The target, a bacterial 5-carboxymethyl-2-hydroxymuconate isomerase: MGAEQNRPCQMPHFIIEAAGALDAPDDRQAAMTIVANVGAAQTFINGDDIKVRLYPCADFLALDGRTSFLHITVRLLAGRTAEQKEMLACALRDALDERFAKIQSISIEICDMDPVSYKKRLA

The starting binder, a nanobody: QLQLVESGGGLVQAGGSLRLSCTASGSTYAMGWFRQGPGKEREFVAVILISDGYKYYVDSVKGRFTISRDNAKNTLYLQMNSLKSEDTAVYYCAAHIREGGVFTYYWGKGTRVTVSS

Predicted complex (target, then binder):
């Protein structure tokens, strides 16, 4: 196989932690849909590889007194530039802020996965 | 099983307009458009959430494309204005349905758009 055409990153995991937020099923659906489609809009992500999941936090504490937050961790194979990661993080923050303006804190972190130790099987 | 049927594709000159339609056979939570250009992977274009009409677009089409939905007809539209040659692609309608605890994508067969210079 030639190396003349590099593929976009394959294997992004979008992990949504919701605290004091997204209690209604329609809001959970909206959040997961927004995250999936923002991810799919990036030129360095193959949308067919995207997995999104949502964890409602049973208990949480924010010392500054806020009562709601969303945190999205994106894990993707290493090889994206700092600029590409920043573009994705800003796009996620902005889209979620636009739809969920009442959530008091929205934060996004992009984390590299090691291609040597990440393995995937599809059936 | 949800069925999605696209229409409205065709040949158009650069700078022109087309309107794509997609009819769904049942209720959906979100509908959107993806496209696949020659030799490229499928890419996201736009989505609309059914509950409140929230819309999101890829940057390359903002200001030129408008997604909308007629809830009574269960029909999704994509108005494409100021078309460019790089918009040439097969355009796929997609819909999200929640089935149990899983969100499932359903895809249409696609409609071809060719933008000539």
């Amino acid at each position: 196989m030639g190396a003349e055409q590099n593929r976009p990153c394959q294997m992004p995991h979008f992990i949504i932690e919701a605290a004091g937020a997204l209690d209604a099923p329609d809001d959970r659906q909206a959040a997961m849909t927004i995250v999936a489609n923002v991810g799919a809009a990036q030129t360095f992500i193959n949308g067919d590889d995207i997995k999104v999941r949502l964890y409602p936090c049973a208990d949480f504490l924010a010392l500054d007194g806020r009562t709601s937050f969303l945190h999205i961790t994106v894990r993707l194979l290493a090889g994206r530039t700092a600029e590409q990661k920043e573009m994705l993080a800003c796009a996620l923050r902005d889209a979620l802020d636009e739809r969920f303006a009442k959530i008091q804190s929205i934060s996004i972190e992009i984390c590299d996965m090691d291609p040597v130790s990440y393995k995937k099987r599809l059936a | 099983q949800l069925q999605l049927v696209e229409s409205g594709g065709g040949l158009v000159q650069a700078g022109g307009s087309l309107r794509l339609s997609c009819t769904a056979s049942g209720s959906t939570y979100a509908m959107g458009w993806f496209r696949q250009g020659p030799g490229k992977e499928r890419e996201f274009v736009a989505v609309i959430l059914i509950s409140d009409g929230y819309k999101y677009y890829v940057d390359s089409v903002k200001g030129r494309f408008t997604i909308s939905r007629d809830n009574a007809k269960n029909t999704l539209y994509l108005q494409m204005n100021s078309l460019k040659s790089e918009d040439t692609a097969v355009y796929y309608c997609a819909a999200h349905i929640r089935e149990g605890g899983v969100f499932t994508y359903y895809w249409g067969k696609g409609t071809r758009v060719t933008v000539s210079s």

The site was mostly helical. One target stretch, from D26 to A41, mixed nonpolar side chains (M32, I34, V38) with polar ones (Q29, T33, N37), and another contributed A95, E98 and R99. The binder lay against them mainly through aromatic and aliphatic residues, while its E41, R42 and D52 formed salt bridges with target R7, D48 and R99, respectively.

Structures and outcomes alike were computed rather than measured, with each binding change reflecting how a structure predictor rated the variant's interface.

## Variant 1

Y54A with Y56W scored below the starting design. Binder Y54 had rested against target I34, E98 and R99, and binder Y56 against target V38 and A95. The variant could not be placed reliably. Removing one ring may have left a gap, and enlarging the other may have caused crowding.

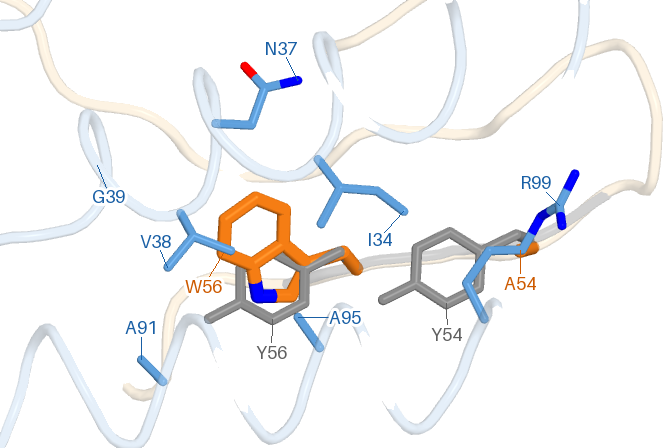
Y56W and Y54A overlaid on the earlier pose near target I34, V38 and R99, with old side chains gray, new ones orange and target residues blue. Dashes in these pictures mark polar contacts in a single prediction; the discussion ignores those that don't recur across predictions.

## Variant 2

The pair Y29L and Y54I was predicted to bind more weakly than the start. Binder Y29 had leaned on target Q29, and both swaps traded a flat aromatic contact for a smaller, branched side chain. No dependable pose emerged to show which mattered.

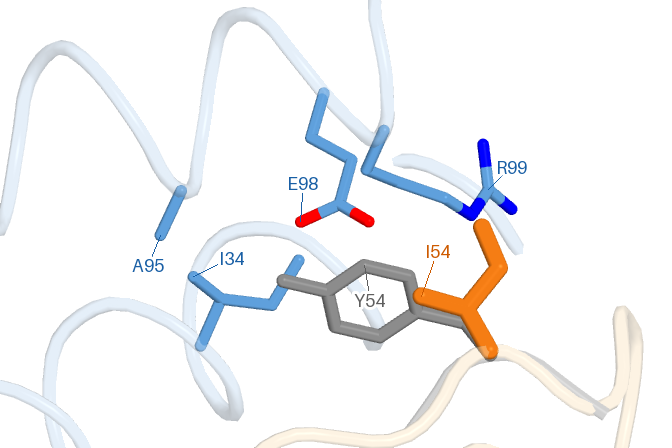
Y54I overlaid on the earlier pose, beside target I34, E98 and R99.

## Variant 3

With L49D and R98N, the design scored below the start. Binder L49 had covered target A30, T33 and I34, whereas binder R98 only grazed target P25. The new pose was uncertain, but burying a carboxylate against a largely nonpolar patch seemed the likelier cost.

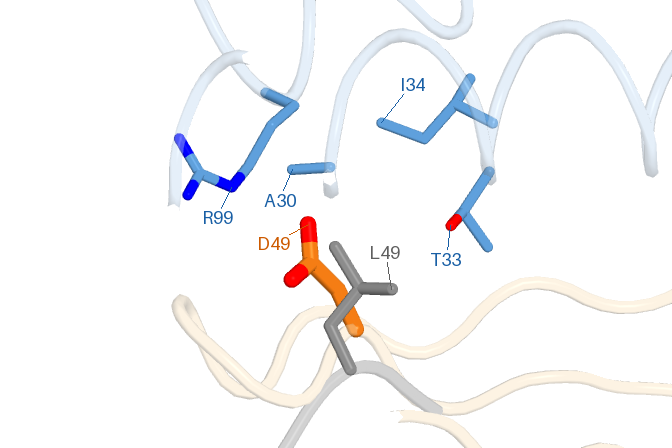
L49D overlaid on the earlier pose, facing target A30, T33 and I34.

## Variant 4

Combining Y29A, V47L and D52Q weakened predicted binding relative to the start. These swaps trimmed the partner of target Q29, enlarged a partner of target N37 and removed the charge paired with target R99. Any could have contributed, and the modelled complex was too uncertain to interpret.

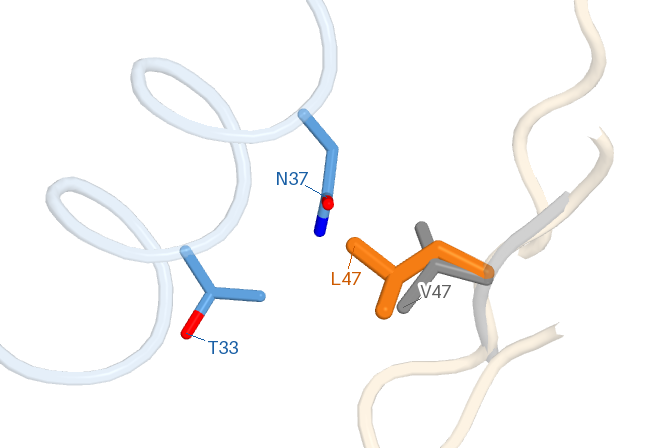
V47L overlaid on the earlier pose, near target T33 and N37.

## Variant 5

Y54F with R98K scored above the start and became the running best. Binder F54 kept the packing against target I34, E98 and R99, suggesting that the ring sufficed without its hydroxyl. Binder K98 brushed target Q29 instead of P25. Elsewhere, binder E41 lost its salt bridge and binder H96 its packing against target T33, so the contacts did not explain the gain.

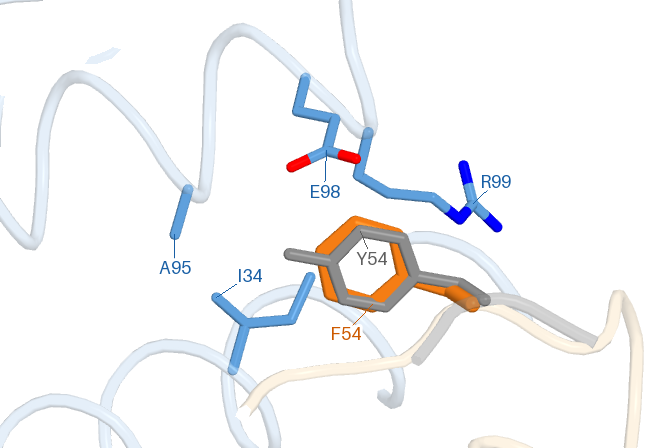
Y54F among target I34, A95, E98 and R99.

## Variant 6

Together, Y29T, K55T and F103L were predicted to bind more tightly than the running best, and all were carried forward. Binder T29 stayed against target Q29, though it lacked the hydrogen bonds that the tyrosine had made to the backbone of target D26 and A30 in variant 5. Binder L103 kept target M32 but let go of Q29, and position 55 had no lasting contact either way. Binder H96 regained its packing against target T33, perhaps because smaller side chains let it settle closer.

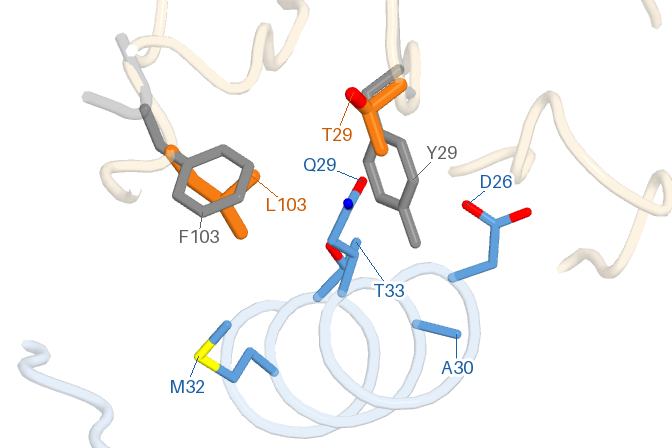
Y29T and F103L near target Q29, M32 and T33.

## Variant 7

L49W alone scored far below the running best. Leucine had fitted against target A30, T33 and I34, while tryptophan left the binder without a credible placement. Both are hydrophobic, so the indole was probably too bulky for this spot on the helix.

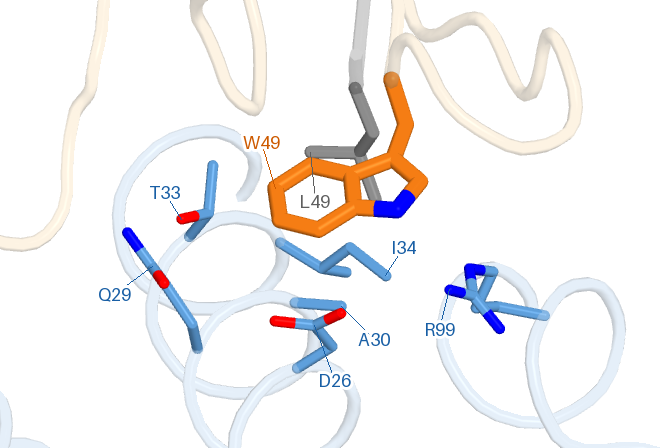
L49W beside target A30, T33 and I34.

## Variant 8

The single swap T104V scored above the running best and was kept. It replaced a hydroxyl with a methyl group while preserving the branched shape. Neither residue touched the target consistently, leaving no direct explanation at the interface.

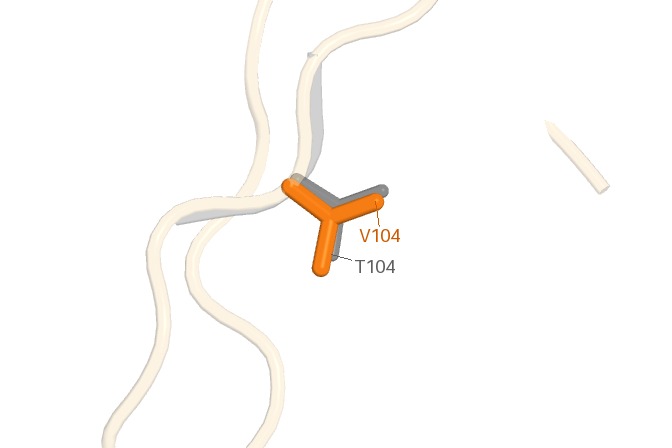
T104V, with no target residue near enough to draw.

## Variant 9

Predicted binding was much weaker with L49F, S51Q and Y105F. In the running best, binder S51 had only skimmed target D26 and R99, and binder Y105 target N37. No trustworthy pose was found, but extra bulk at the closely packed position 49 was a natural suspect after variant 7.

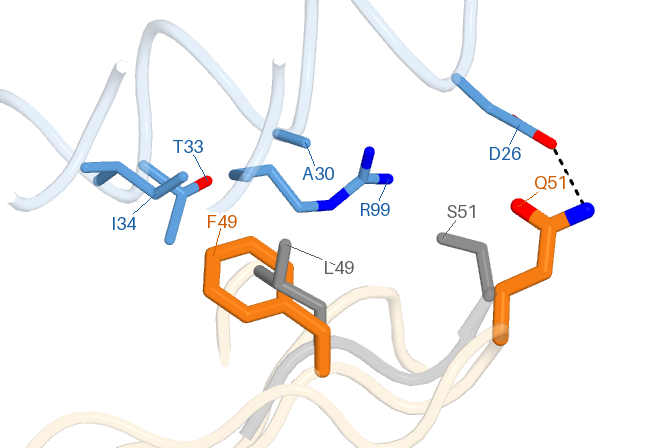
L49F and S51Q near target D26, A30, I34 and R99.

## Variant 10

A30Q plus V47T scored far below the running best. Binder T47 kept its packing against target N37 and added a hydrogen bond to it. Binder Q30 pressed on target T33, which the alanine had hardly reached, while binder L103 lost target M32. The longer glutamine may have disturbed nearby packing. New contacts need not add up to a better interface.

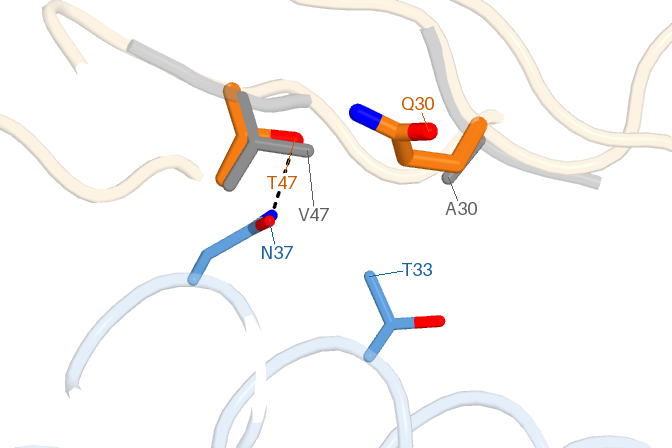
V47T and A30Q beside target T33 and N37.

## Variant 11

The variant carrying V47N and V102A was predicted to bind more tightly and took over as the running best. Binder N47 both packed against and hydrogen-bonded to target N37, a natural pairing because each amide can donate and accept. Binder Y56 also gained contact with that residue, while position 102 remained without a steady partner. Threonine had also hydrogen-bonded there in variant 10, so the bond alone could not explain the difference, and V102A may have contributed.

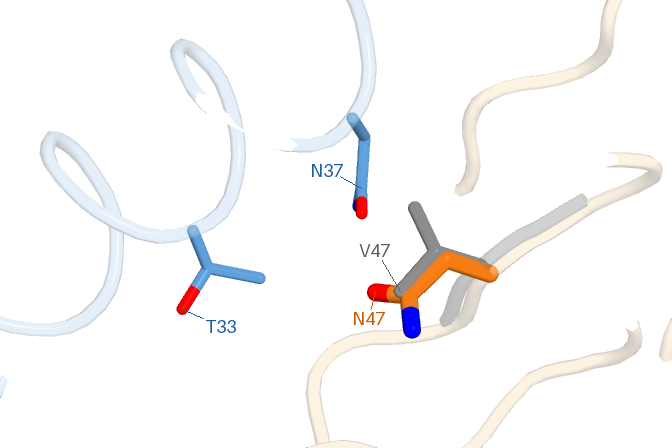
V47N next to target T33 and N37.

## Variant 12

Introducing D52P and Y56L put the score far below the running best. Proline could not replace the aspartate's salt bridge to target R99 and may have strained the backbone. Leucine lacked the ring that had spanned target N37, V38 and A95. With no reliable pose, both explanations remained open.

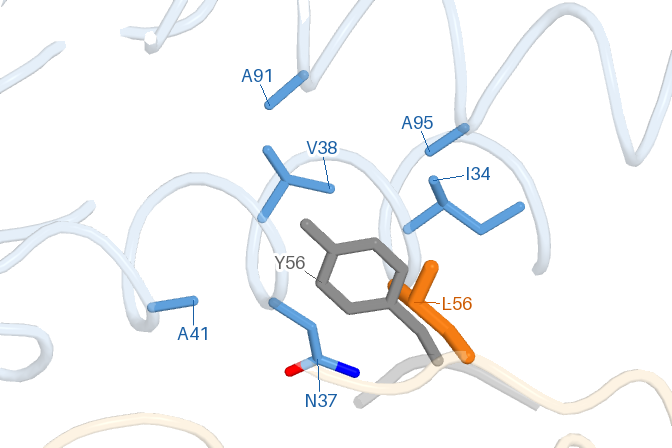
Y56L near target N37, V38 and A95.

## Variant 13

On its own, L49F was predicted to bind much more weakly than the running best. Phenylalanine touched target A30 and T33, as leucine did at this stage, and also reached target I34. However, binder N47 lost its hold on target N37, and binder D52 stopped packing against target R99. The larger ring seemed to make room for itself at its neighbours' expense.

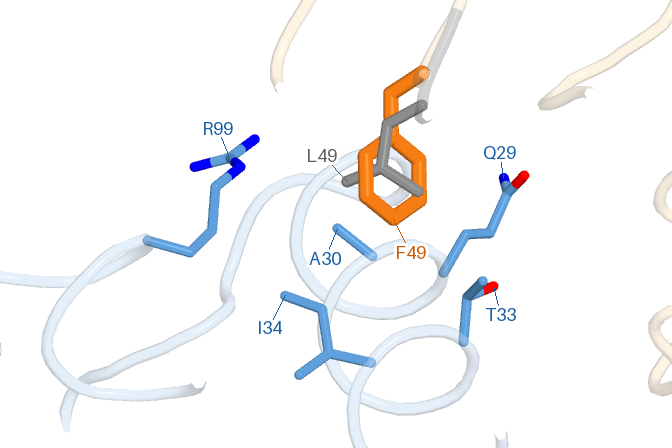
L49F against target A30, T33 and I34.

## Variant 14

F54Q, H96N and L103S together scored far below the running best. They removed the ring against target I34, E98 and R99, the histidine hydrogen-bonded to target T33, and the leucine against target Q29 and M32. The binder's position became uncertain. Smaller, polar replacements probably gave up too much packing, though no single swap could be blamed.

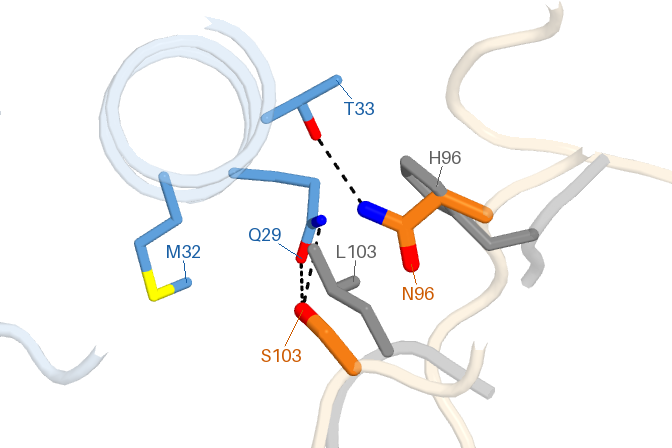
L103S and H96N near target Q29, M32 and T33.

## Variant 15

Y56H made predicted binding much weaker. Where tyrosine had reached target N37, V38 and A95, histidine retained only V38. The hydrogen bond from binder N47 to target N37 also disappeared, as did the packing of binder D52 against target R99. A smaller, more polar ring apparently could not span this surface.

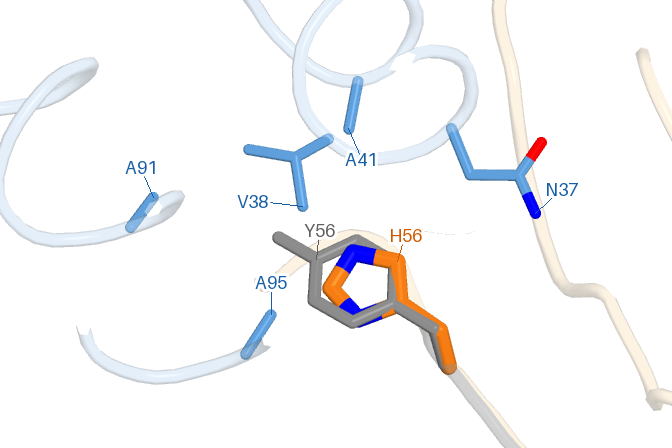
Y56H among target N37, V38 and A95.

## Variant 16

S51A paired with Y105F scored below the running best. Each swap removed a hydroxyl at the fringe of the interface. Binder A51 still grazed target D26 but no longer R99, and binder F105 lost the faint contact with target N37, to which the tyrosine had hydrogen-bonded in the starting design. Such light polar contacts may have been useful.

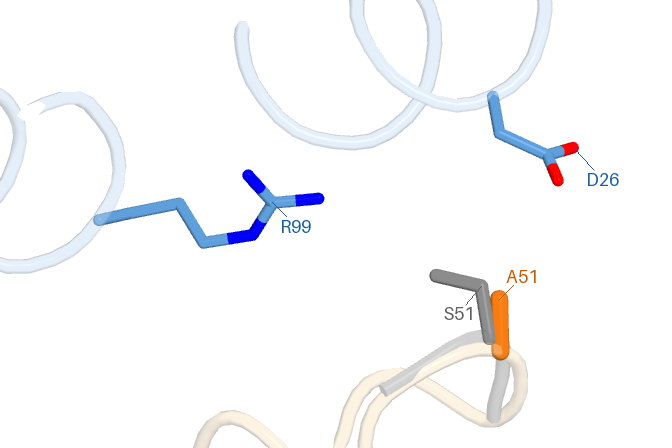
S51A near target D26 and R99.

## Variant 17

With S51E and Y56W, the nanobody was predicted to bind far more weakly than the running best. Binder E51 formed a salt bridge with target R99 but also sat against the negatively charged target D26, and binder D52 lost its packing against that arginine. Binder W56 kept target V38 and A95 while exchanging N37 for A41. Charge repulsion, competition for the arginine or the larger ring could each have been responsible.

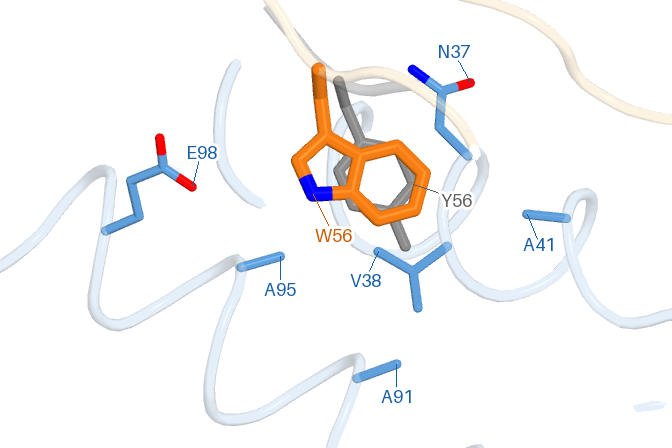
Y56W beside target N37, V38, A41 and A95.

## Variant 18

Y56E by itself scored far below the running best. Glutamate touched target I34 and hydrogen-bonded to target N37, but gave up target V38 and A95. The pose shifted, and binder N47 lost its hydrogen bond and binder D52 its packing. A flexible, charged side chain seemed a poor substitute for a ring over nonpolar residues.

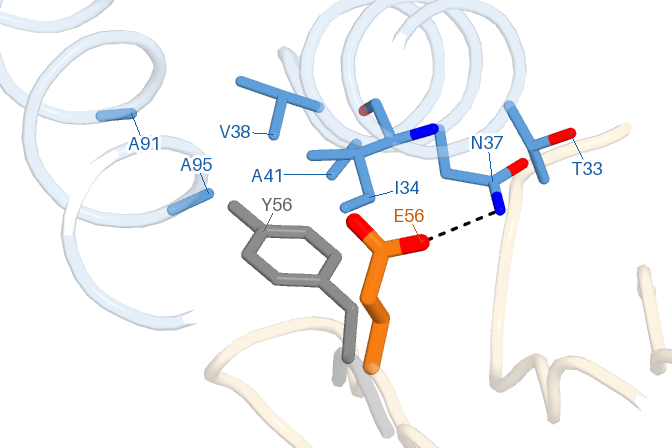
Y56E near target I34, N37, V38 and A95.

## The final design

The overall best was variant 11: QLQLVESGGGLVQAGGSLRLSCTASGSTTAMGWFRQGPGKEREFVANILISDGFTYYVDSVKGRFTISRDNAKNTLYLQMNSLKSEDTAVYYCAAHIKEGGALVYYWGKGTRVTVSS

It carried Y29T, V47N, Y54F, K55T, R98K, V102A, F103L and T104V. It scored far above the start, and its interface was predicted with confidence.

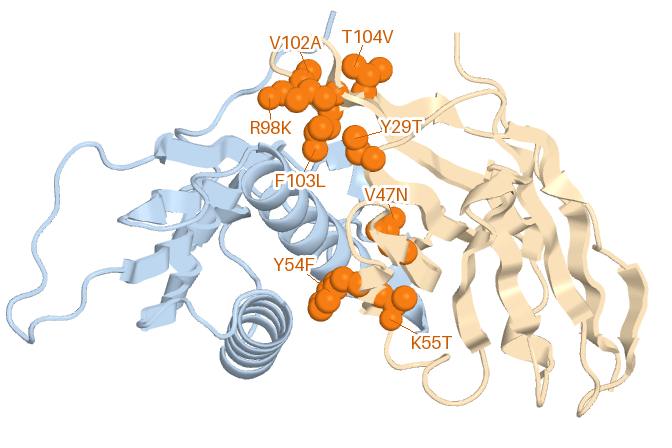
The final complex, with the target pale blue, the binder pale orange and side chains that differ from the start as orange spheres.

## What the target wanted

The clearest predicted preferences, each supported by single swaps, were for leucine at binder position 49, against target A30 and T33, and tyrosine at 56, across target N37, V38 and A95. Valine was also favored over threonine at 104, for no visible reason.

On the less direct evidence of combined swaps, the predictions favored a ring at binder position 54 against target I34, E98 and R99, aspartate at 52 for target R99, and asparagine at 47 for target N37. They also favored histidine at 96 for target T33 and a hydrophobic side chain such as leucine at 103 for target M32.

Other final contacts came from positions never varied. Binder F44 covered target N37, A40 and A41, binder V58 met target A41, binder R42 paired with target D48, and binder E41 touched target P8 and hydrogen-bonded to target N46.

The predictions disfavored aromatic bulk at binder position 49 and a smaller polar or acidic residue at 56. More tentatively, they argued against an acid at 49 or beside target D26, tryptophan at 56, and losing the ring at 54. Overall, they favored side chains sized to fit the helical surface while leaving neighbouring contacts intact.